Mutating a nanobody against Rpo8

The target was the DNA-directed RNA polymerase subunit Rpo8 from Thermoprotei, possibly a single domain of it: MSIKVGPNNVVYEGVVKNVEKSLIPQVLIVTVESPDIKTTFDIHKMLKNFEVNDRVRITISKVRPNFKEGVDLVMKGYIVSKKVGEGIYKLIISLWGFLLIVESKSDAIYNLFDYMDEIYFKVEVI

The starting binder was a nanobody of 117 residues: EVQLVESGGGLVQPGGSLRLSCAASGGTSSTLAMGWFRQAPGKEREFVAAIRVIIGSTAYADSVKGRFTISADNSKNTAYLQMNSLKPEDTAVYYCAKQDRNFGTDWGQGTLVTVSS

Predicted structure:
């Protein structure tokens, strides 16, 4: 699996490792693991179209990506926090109230996005 | 291990107010959410309110919207539930919950709230 970094987006693949219920009703917490990247996000249960062990492709983009309506998960949000510690570069993103956390051992994703950047988050099942 | 200690419960008249606190200890900075649930006698435990502590977003059960406010103090690992305009149907044991990434949900022992004349 490899990360692709462009001027306005990053694209990487991972495996869904966990899906669990949030304290908030109707909301699930999903963990996707990639080489050197851990992605954790909230999703409404009605929008989930993947299961644990599925392979997914994640896009985080400053511009609206192409997507398959009714198939791909796409959410809009903004960068609320950037943190570095213990060799981990962490982005915290609000998807208009839902949480997205991206943790990477590389600064490639971290350096592309700044505080308050508007972004799109897309998840494709592959 | 995470320990959750609720406080602030008690007896209050209809229309009154109470503030519940939930202090977490033994946890890490990986907290995704803290929240409150309640269980009235003979009923299932039900969701009351939750806060995603890092981003501050909140959610409420319809029955408490406009009357209850959840907040958090991350520096103290503490969540609060301000309960205003209390009604007899708010009578229940209130449980604090804390949800951590990769470690599931921890629950407190509960604090009793009784709303009665």
């Amino acid at each position: 699996m490899s990360i692709k970094v462009g001027p306005n987006n990053v694209v990487y693949e991972g495996v869904v490792k966990n899906v669990e219920k949030s304290l908030i009703p109707q909301v699930l917490i999903v963990t996707v693991e990639s080489p050197d990247i851990k992605t954790t996000f909230d999703i409404h249960k009605m929008l989930k179209n993947f299961e644990v062990n599925d392979r997914v492709r994640i896009t985080i983009s400053k511009v609206r990506p192409n997507f398959k309506e009714g198939v791909d998960l796409v959410m809009k949000g903004y960068i609320v926090s950037k943190k570095v510690g213990e060799g981990i570069y962490k982005l915290i993103i609000s998807l208009w109230g839902f949480l997205l956390i991206v943790e990477s051992k590389s600064d490639a994703i971290y350096n592309l996005f700044d505080y308050m950047d508007e972004i799109y988050f897309k998840v494709e099942v592959i | 291990e995470v320990q959750l200690v609720e406080s602030g419960g008690g007896l209050v008249q209809p229309g009154g107010s109470l503030r519940l606190s939930c202090a977490a200890s033994g946890g890490t900075s990986s907290t995704l959410a803290m929240g409150w649930f309640r269980q009235a006698p003979g009923k299932e435990r039900e969701f009351v309110a939750a806060i995603r502590v890092i981003i501050g977003s909140t959610a409420y059960a319809d029955s408490v919207k406009g009357r209850f406010t959840i907040s958090a103090d991350n520096s103290k690992n503490t969540a609060y539930l301000q309960m205003n305009s209390l009604k007899p149907e708010d009578t229940a044991v209130y449980y604090c919950a804390k949800q951590d990434r990769n470690f599931g949900t921890d629950w407190g022992q509960g604090t009793l709230v009784t709303v009665s004349s």

The site on the target combined a loop running from Ser22 to Pro25, a turn at Gly97, and neighbouring strands where hydrophobic residues such as Ile29, Ile92 and Leu99 lay among charged ones such as Asp42. The nanobody met it with all three CDR loops and part of its framework. Numbering is sequential along each chain and follows no antibody scheme.

All structures and effects on binding described here were computed, and none was measured. Each step mutated the reference, meaning the best design up to that point.

The first step changed isoleucine 55 to glycine and alanine 59 to valine, both in CDR2, and was predicted to diminish binding greatly. Ile55 had rested against the target's Gly97 and Leu99, and Ala59 against its Ile24. The variant could not be placed reliably, and neither mutation could be blamed alone.

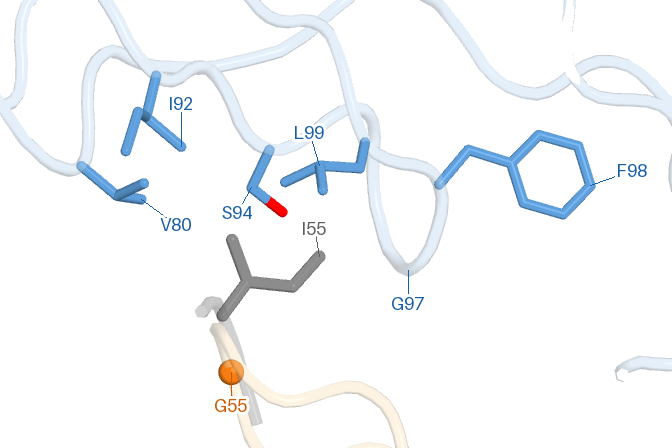
Isoleucine 55 to glycine near the target's Val80, Gly97 and Leu99, with the old side chain in gray, the new one in orange and target residues in blue. Only one of the repeated predictions is pictured each time, with dashes for its possible hydrogen bonds; a bond that most other predictions lack is treated as absent in the text.

Changing serine 57 to valine in CDR2 was predicted to diminish binding. The serine had hydrogen-bonded to the backbone of the target's Gly97. Valine has no hydroxyl to offer, a plausible cause, although the variant's position on the target was uncertain.

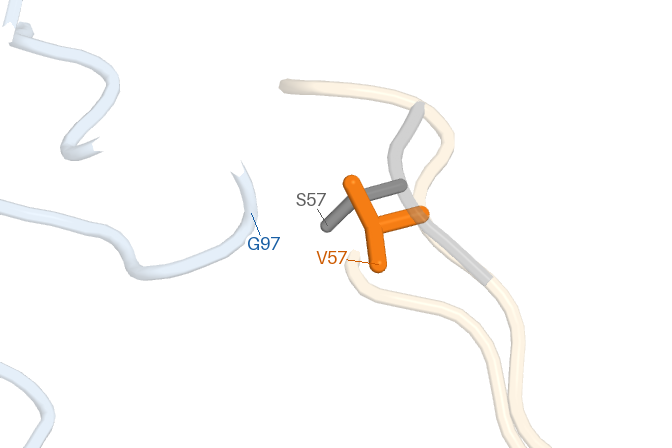
Serine 57 to valine beside the target's Gly97.

Next came leucine 32 to arginine in CDR1 and arginine 52 to tyrosine in CDR2. Together they were predicted to boost binding and became the reference. The salt bridge to the target's Asp42 passed from position 52 to Arg32, which kept the leucine's contact with Ile29 and added Leu99. Tyr52 gave up a hydrogen bond to the target's Gly97 backbone, but formed others to Ser22 and Asp42 while lying against Ile24 and Leu99. Both side chains pair a polar tip with a nonpolar body, which may suit an aspartate with hydrophobic neighbours.

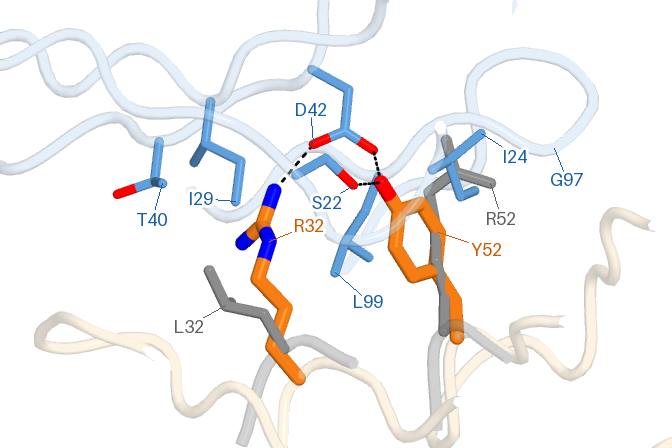
Arginine 52 to tyrosine and leucine 32 to arginine, with the target's Ile24, Ile29, Asp42 and Leu99.

A predicted boost in binding followed from alanine 33 to threonine in CDR1, and the mutation was kept. Both residues touched the target's Leu23, and the larger threonine may have fitted more snugly. Nearby, the binder's Ala50 regained contact with the target's Ile24, while Tyr52 lost its hydrogen bond to Ser22.

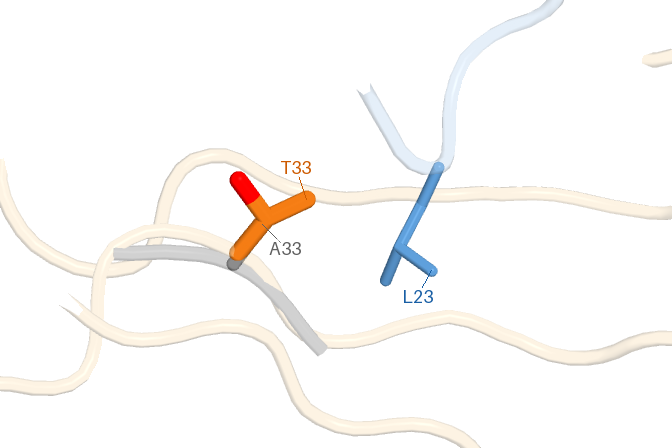
Alanine 33 to threonine beside the target's Leu23.

Mutating isoleucine 55 to threonine was predicted to diminish binding. The isoleucine by now sat against the target's Val80, Ser94 and Leu99, whereas threonine only grazed Val80, Ile92 and Leu99. A shorter, more polar side chain probably covered this hydrophobic patch less well.

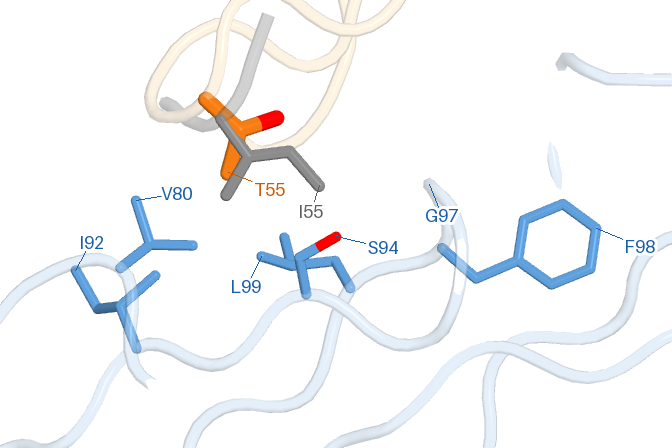
Isoleucine 55 to threonine among the target's Val80, Ile92, Ser94 and Leu99.

With tyrosine 52 to serine and alanine 59 to glycine, predicted binding diminished sharply. Tyr52 had touched the target's Ile24, Phe98 and Leu99 and hydrogen-bonded to Asp42, and Ala59 had also met Ile24. Both mutations removed material from that surface, and no dependable arrangement of the complex emerged.

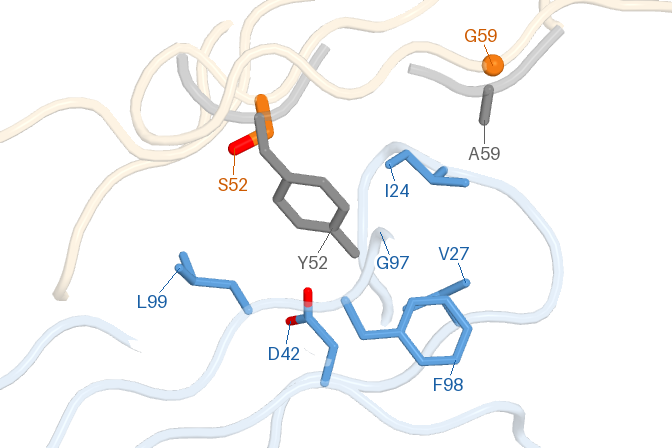
Tyrosine 52 to serine and alanine 59 to glycine, with the target's Ile24, Asp42, Phe98 and Leu99.

Changing isoleucine 54 to glutamate in CDR2 was predicted to boost binding, giving a new reference. Glutamate retained the isoleucine's contact with the target's Ile92 and added salt bridges to Lys83 and Lys90. Its carbon stem apparently served the hydrophobic neighbour while its charge reached the lysines.

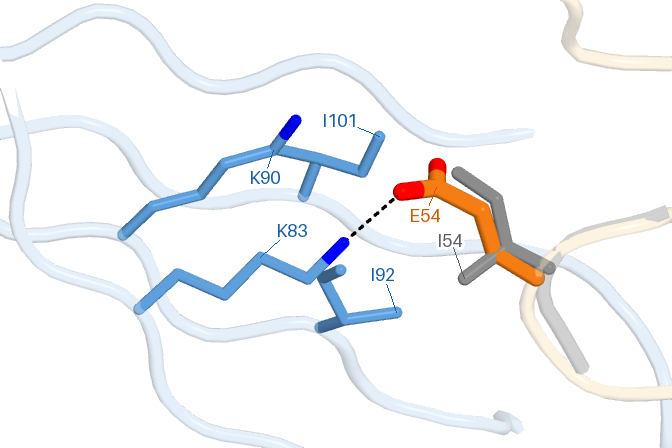
Isoleucine 54 to glutamate near the target's Lys83, Lys90 and Ile92.

Pairing isoleucine 55 to valine with glutamine 99 to asparagine in CDR3 was predicted to diminish binding substantially. Val55 still met the target's Val80 and Leu99 but no longer Ser94. Gln99 had hydrogen-bonded to the backbone of the target's Lys21 and Leu23 and touched Ser22, whereas asparagine merely leaned on Leu23. Each replacement was a carbon shorter, so lost reach may have mattered at either position.

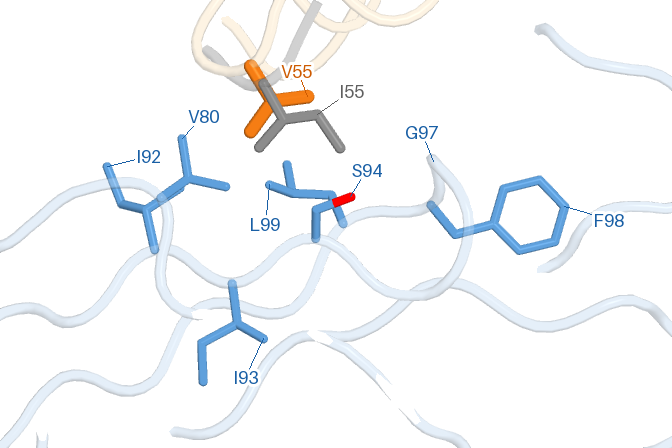
Isoleucine 55 to valine near the target's Val80, Ser94 and Leu99.

On its own, glutamine 99 to serine was predicted to diminish binding. Serine also touched the target's Leu23 without making the backbone hydrogen bonds. Polarity alone seemed insufficient when the side chain could not span the gap.

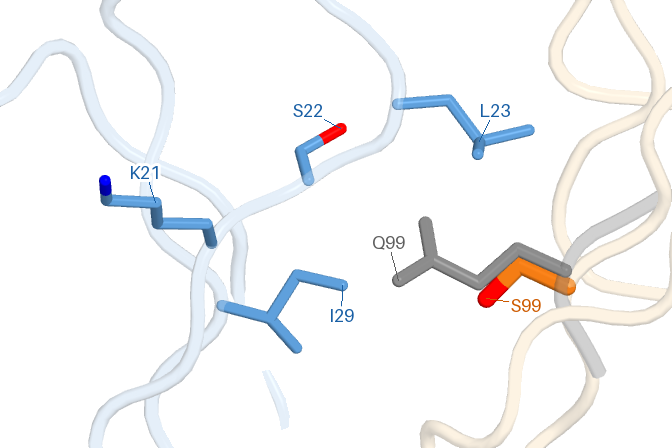
Glutamine 99 to serine beside the target's Lys21, Ser22 and Leu23.

Binding was predicted to diminish steeply after tyrosine 52 to asparagine. Asparagine preserved the hydrogen bond to the target's Asp42 but lost the ring's contacts with Ile24, Phe98 and Leu99, and the binder's Ala50 came away from Ile24. Much of the tyrosine's value therefore seemed to lie in its ring.

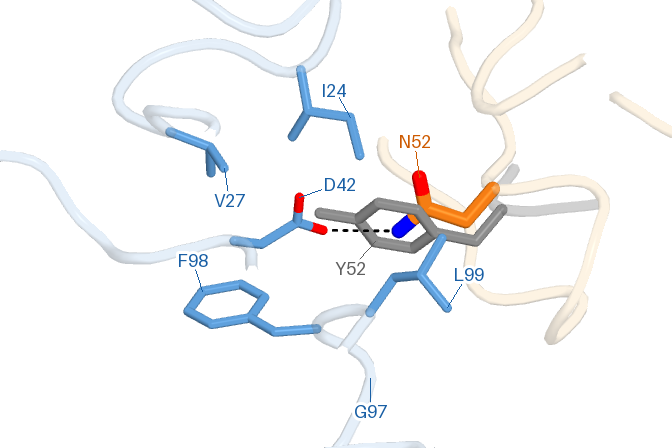
Tyrosine 52 to asparagine among the target's Ile24, Asp42, Phe98 and Leu99.

The mutation of serine 57 to leucine was predicted to diminish binding greatly. Leucine still touched the target's Gly97 but could not hydrogen-bond to it. The binder's Tyr52 also lost the target's Phe98, and Ile55 lost Ser94. As with valine, a bulkier nonpolar group seemed a poor match for this stretch of backbone.

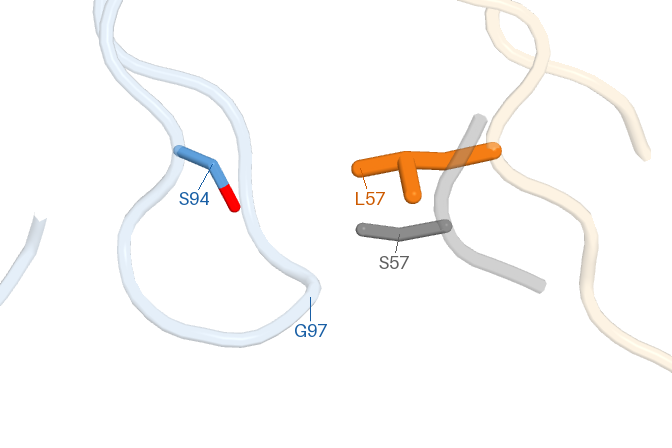
Serine 57 to leucine near the target's Ser94 and Gly97.

For alanine 50 to phenylalanine in CDR2, the prediction was much diminished binding. The ring met the target's Ile24, as alanine had, but the binder's Ala59 lost its own contact with that residue. The ring may have been too large for the space.

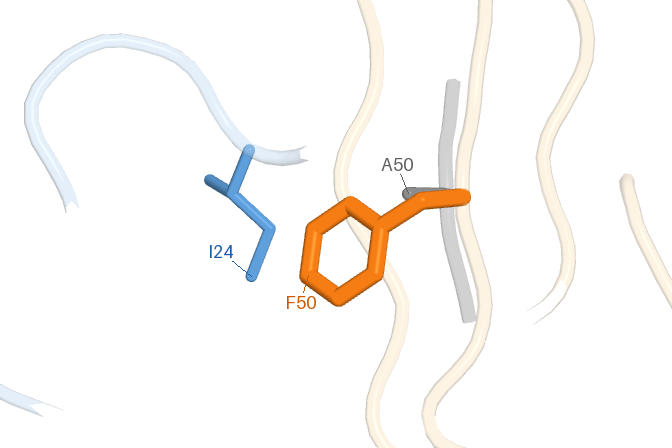
Alanine 50 to phenylalanine beside the target's Ile24.

Combining alanine 59 to valine with glutamine 99 to isoleucine was predicted to diminish binding. Val59 stayed against the target's Ile24. Ile99 touched the target's Ser22, Leu23 and Ile29 but lacked the backbone hydrogen bonds. New contacts elsewhere, including a hydrogen bond from Arg32 to the backbone of the target's Leu99, did not compensate. The result fitted a need for glutamine's bonds, though Val59 may have contributed.

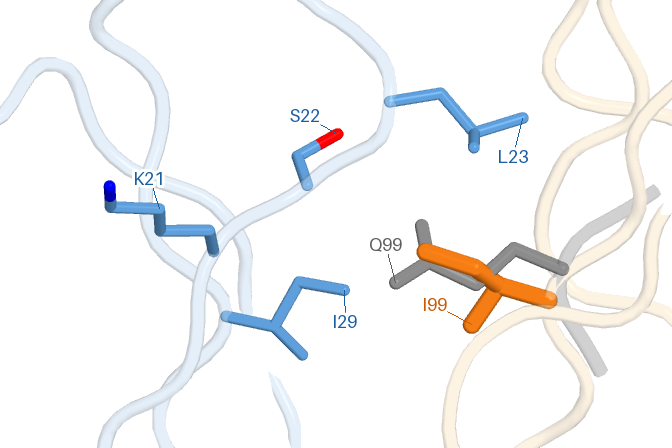
Glutamine 99 to isoleucine near the target's Lys21, Ser22, Leu23 and Ile29.

Diminished binding was predicted for threonine 33 to alanine together with alanine 59 to arginine. Ala33 only brushed the target's Leu23, while Arg59 kept Ile24 and added Phe98. Undoing the earlier gain at position 33 could explain the decline, leaving the arginine's own effect unknown.

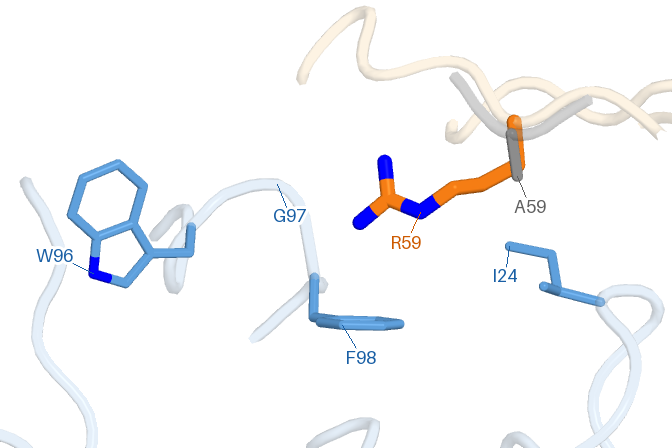
Alanine 59 to arginine near the target's Ile24 and Phe98.

In CDR3, arginine 101 to serine and threonine 105 to isoleucine were jointly predicted to boost binding, and both entered the reference. Arg101 had formed a salt bridge with the target's Glu103 but also lay near the like charges of Lys38 and Lys90. Serine made no lasting contact. Ile105 settled against the target's Leu23, which threonine had scarcely reached, while Glu54 lost its bridge to Lys90. Reduced repulsion, better hydrophobic contact or both could account for the gain.

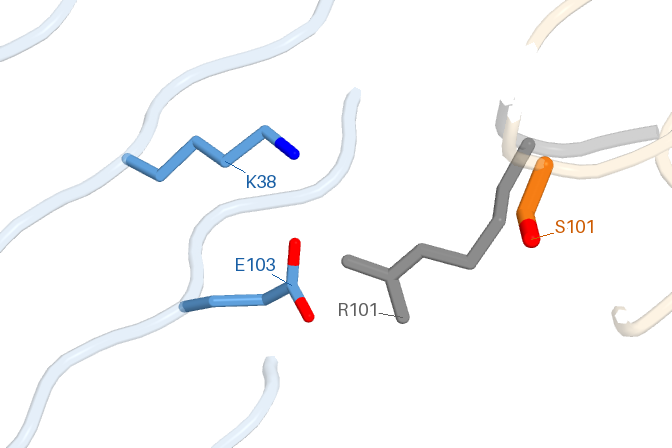
Arginine 101 to serine near the target's Lys38 and Glu103.

Introducing glycine 35 to arginine in CDR1 and lysine 98 to arginine in CDR3 was predicted to diminish binding severely. Both original residues had only skimmed the target's Leu23. The variant had no trustworthy placement, so crowding around that leucine remained a conjecture.

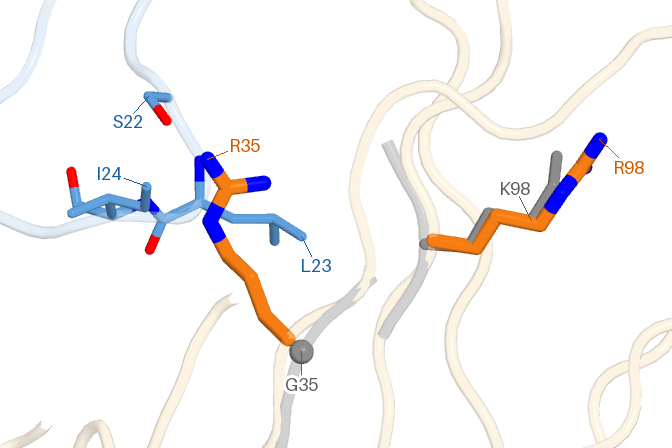
Glycine 35 to arginine and lysine 98 to arginine, laid onto the earlier design's pose, with the target's Ser22, Leu23 and Ile24.

Reverting arginine 32 to leucine was predicted to diminish binding. Leucine kept the contact with the target's Leu99 but lost Ile29 and the salt bridge to Asp42, and the binder's Phe103 lost the target's Thr40. This step isolated Arg32 and supported a contribution of its own.

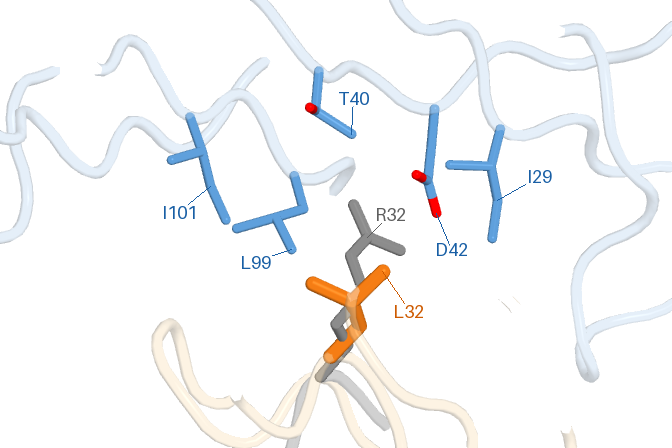
Arginine 32 to leucine near the target's Ile29, Thr40, Asp42 and Leu99.

The best design overall carried the new residues Arg32, Thr33, Tyr52, Glu54, Ser101 and Ile105. It was predicted to bind far better than the start, with a confidently modelled interface: EVQLVESGGGLVQPGGSLRLSCAASGGTSSTRTMGWFRQAPGKEREFVAAIYVEIGSTAYADSVKGRFTISADNSKNTAYLQMNSLKPEDTAVYYCAKQDSNFGIDWGQGTLVTVSS

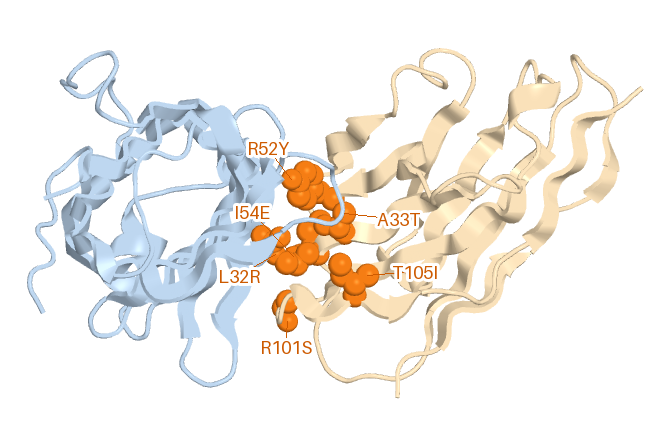
The whole final complex, with the target in pale blue, the binder in pale orange and the side chains that differ from the start as orange spheres.

Against this target, the predictions favored a close fit around the loop from Ser22 to Pro25. The binder's Thr33, Phe37, Ala97 and Ile105 surrounded the target's Leu23, Ala50 and Ala59 met Ile24, and Phe47 met Pro25. On the strands, they favored a long positive side chain at binder position 32 and a tyrosine at 52, both engaging the target's Asp42 and its hydrophobic neighbours. An acidic residue at 54 suited the target's Lys83, and isoleucine at 55 suited Val80 and Leu99. The target's backbone was best served by the binder's small, polar Ser57 at Gly97 and its long, polar Gln99 at Lys21 and Leu23.

The predictions argued against shrinking binder positions 52, 55 or 99, and against bulky residues at 50 or 57. Less certainly, because they came from paired mutations, they discouraged arginines at 35 and 98 and a positive charge at 101 near the target's lysines.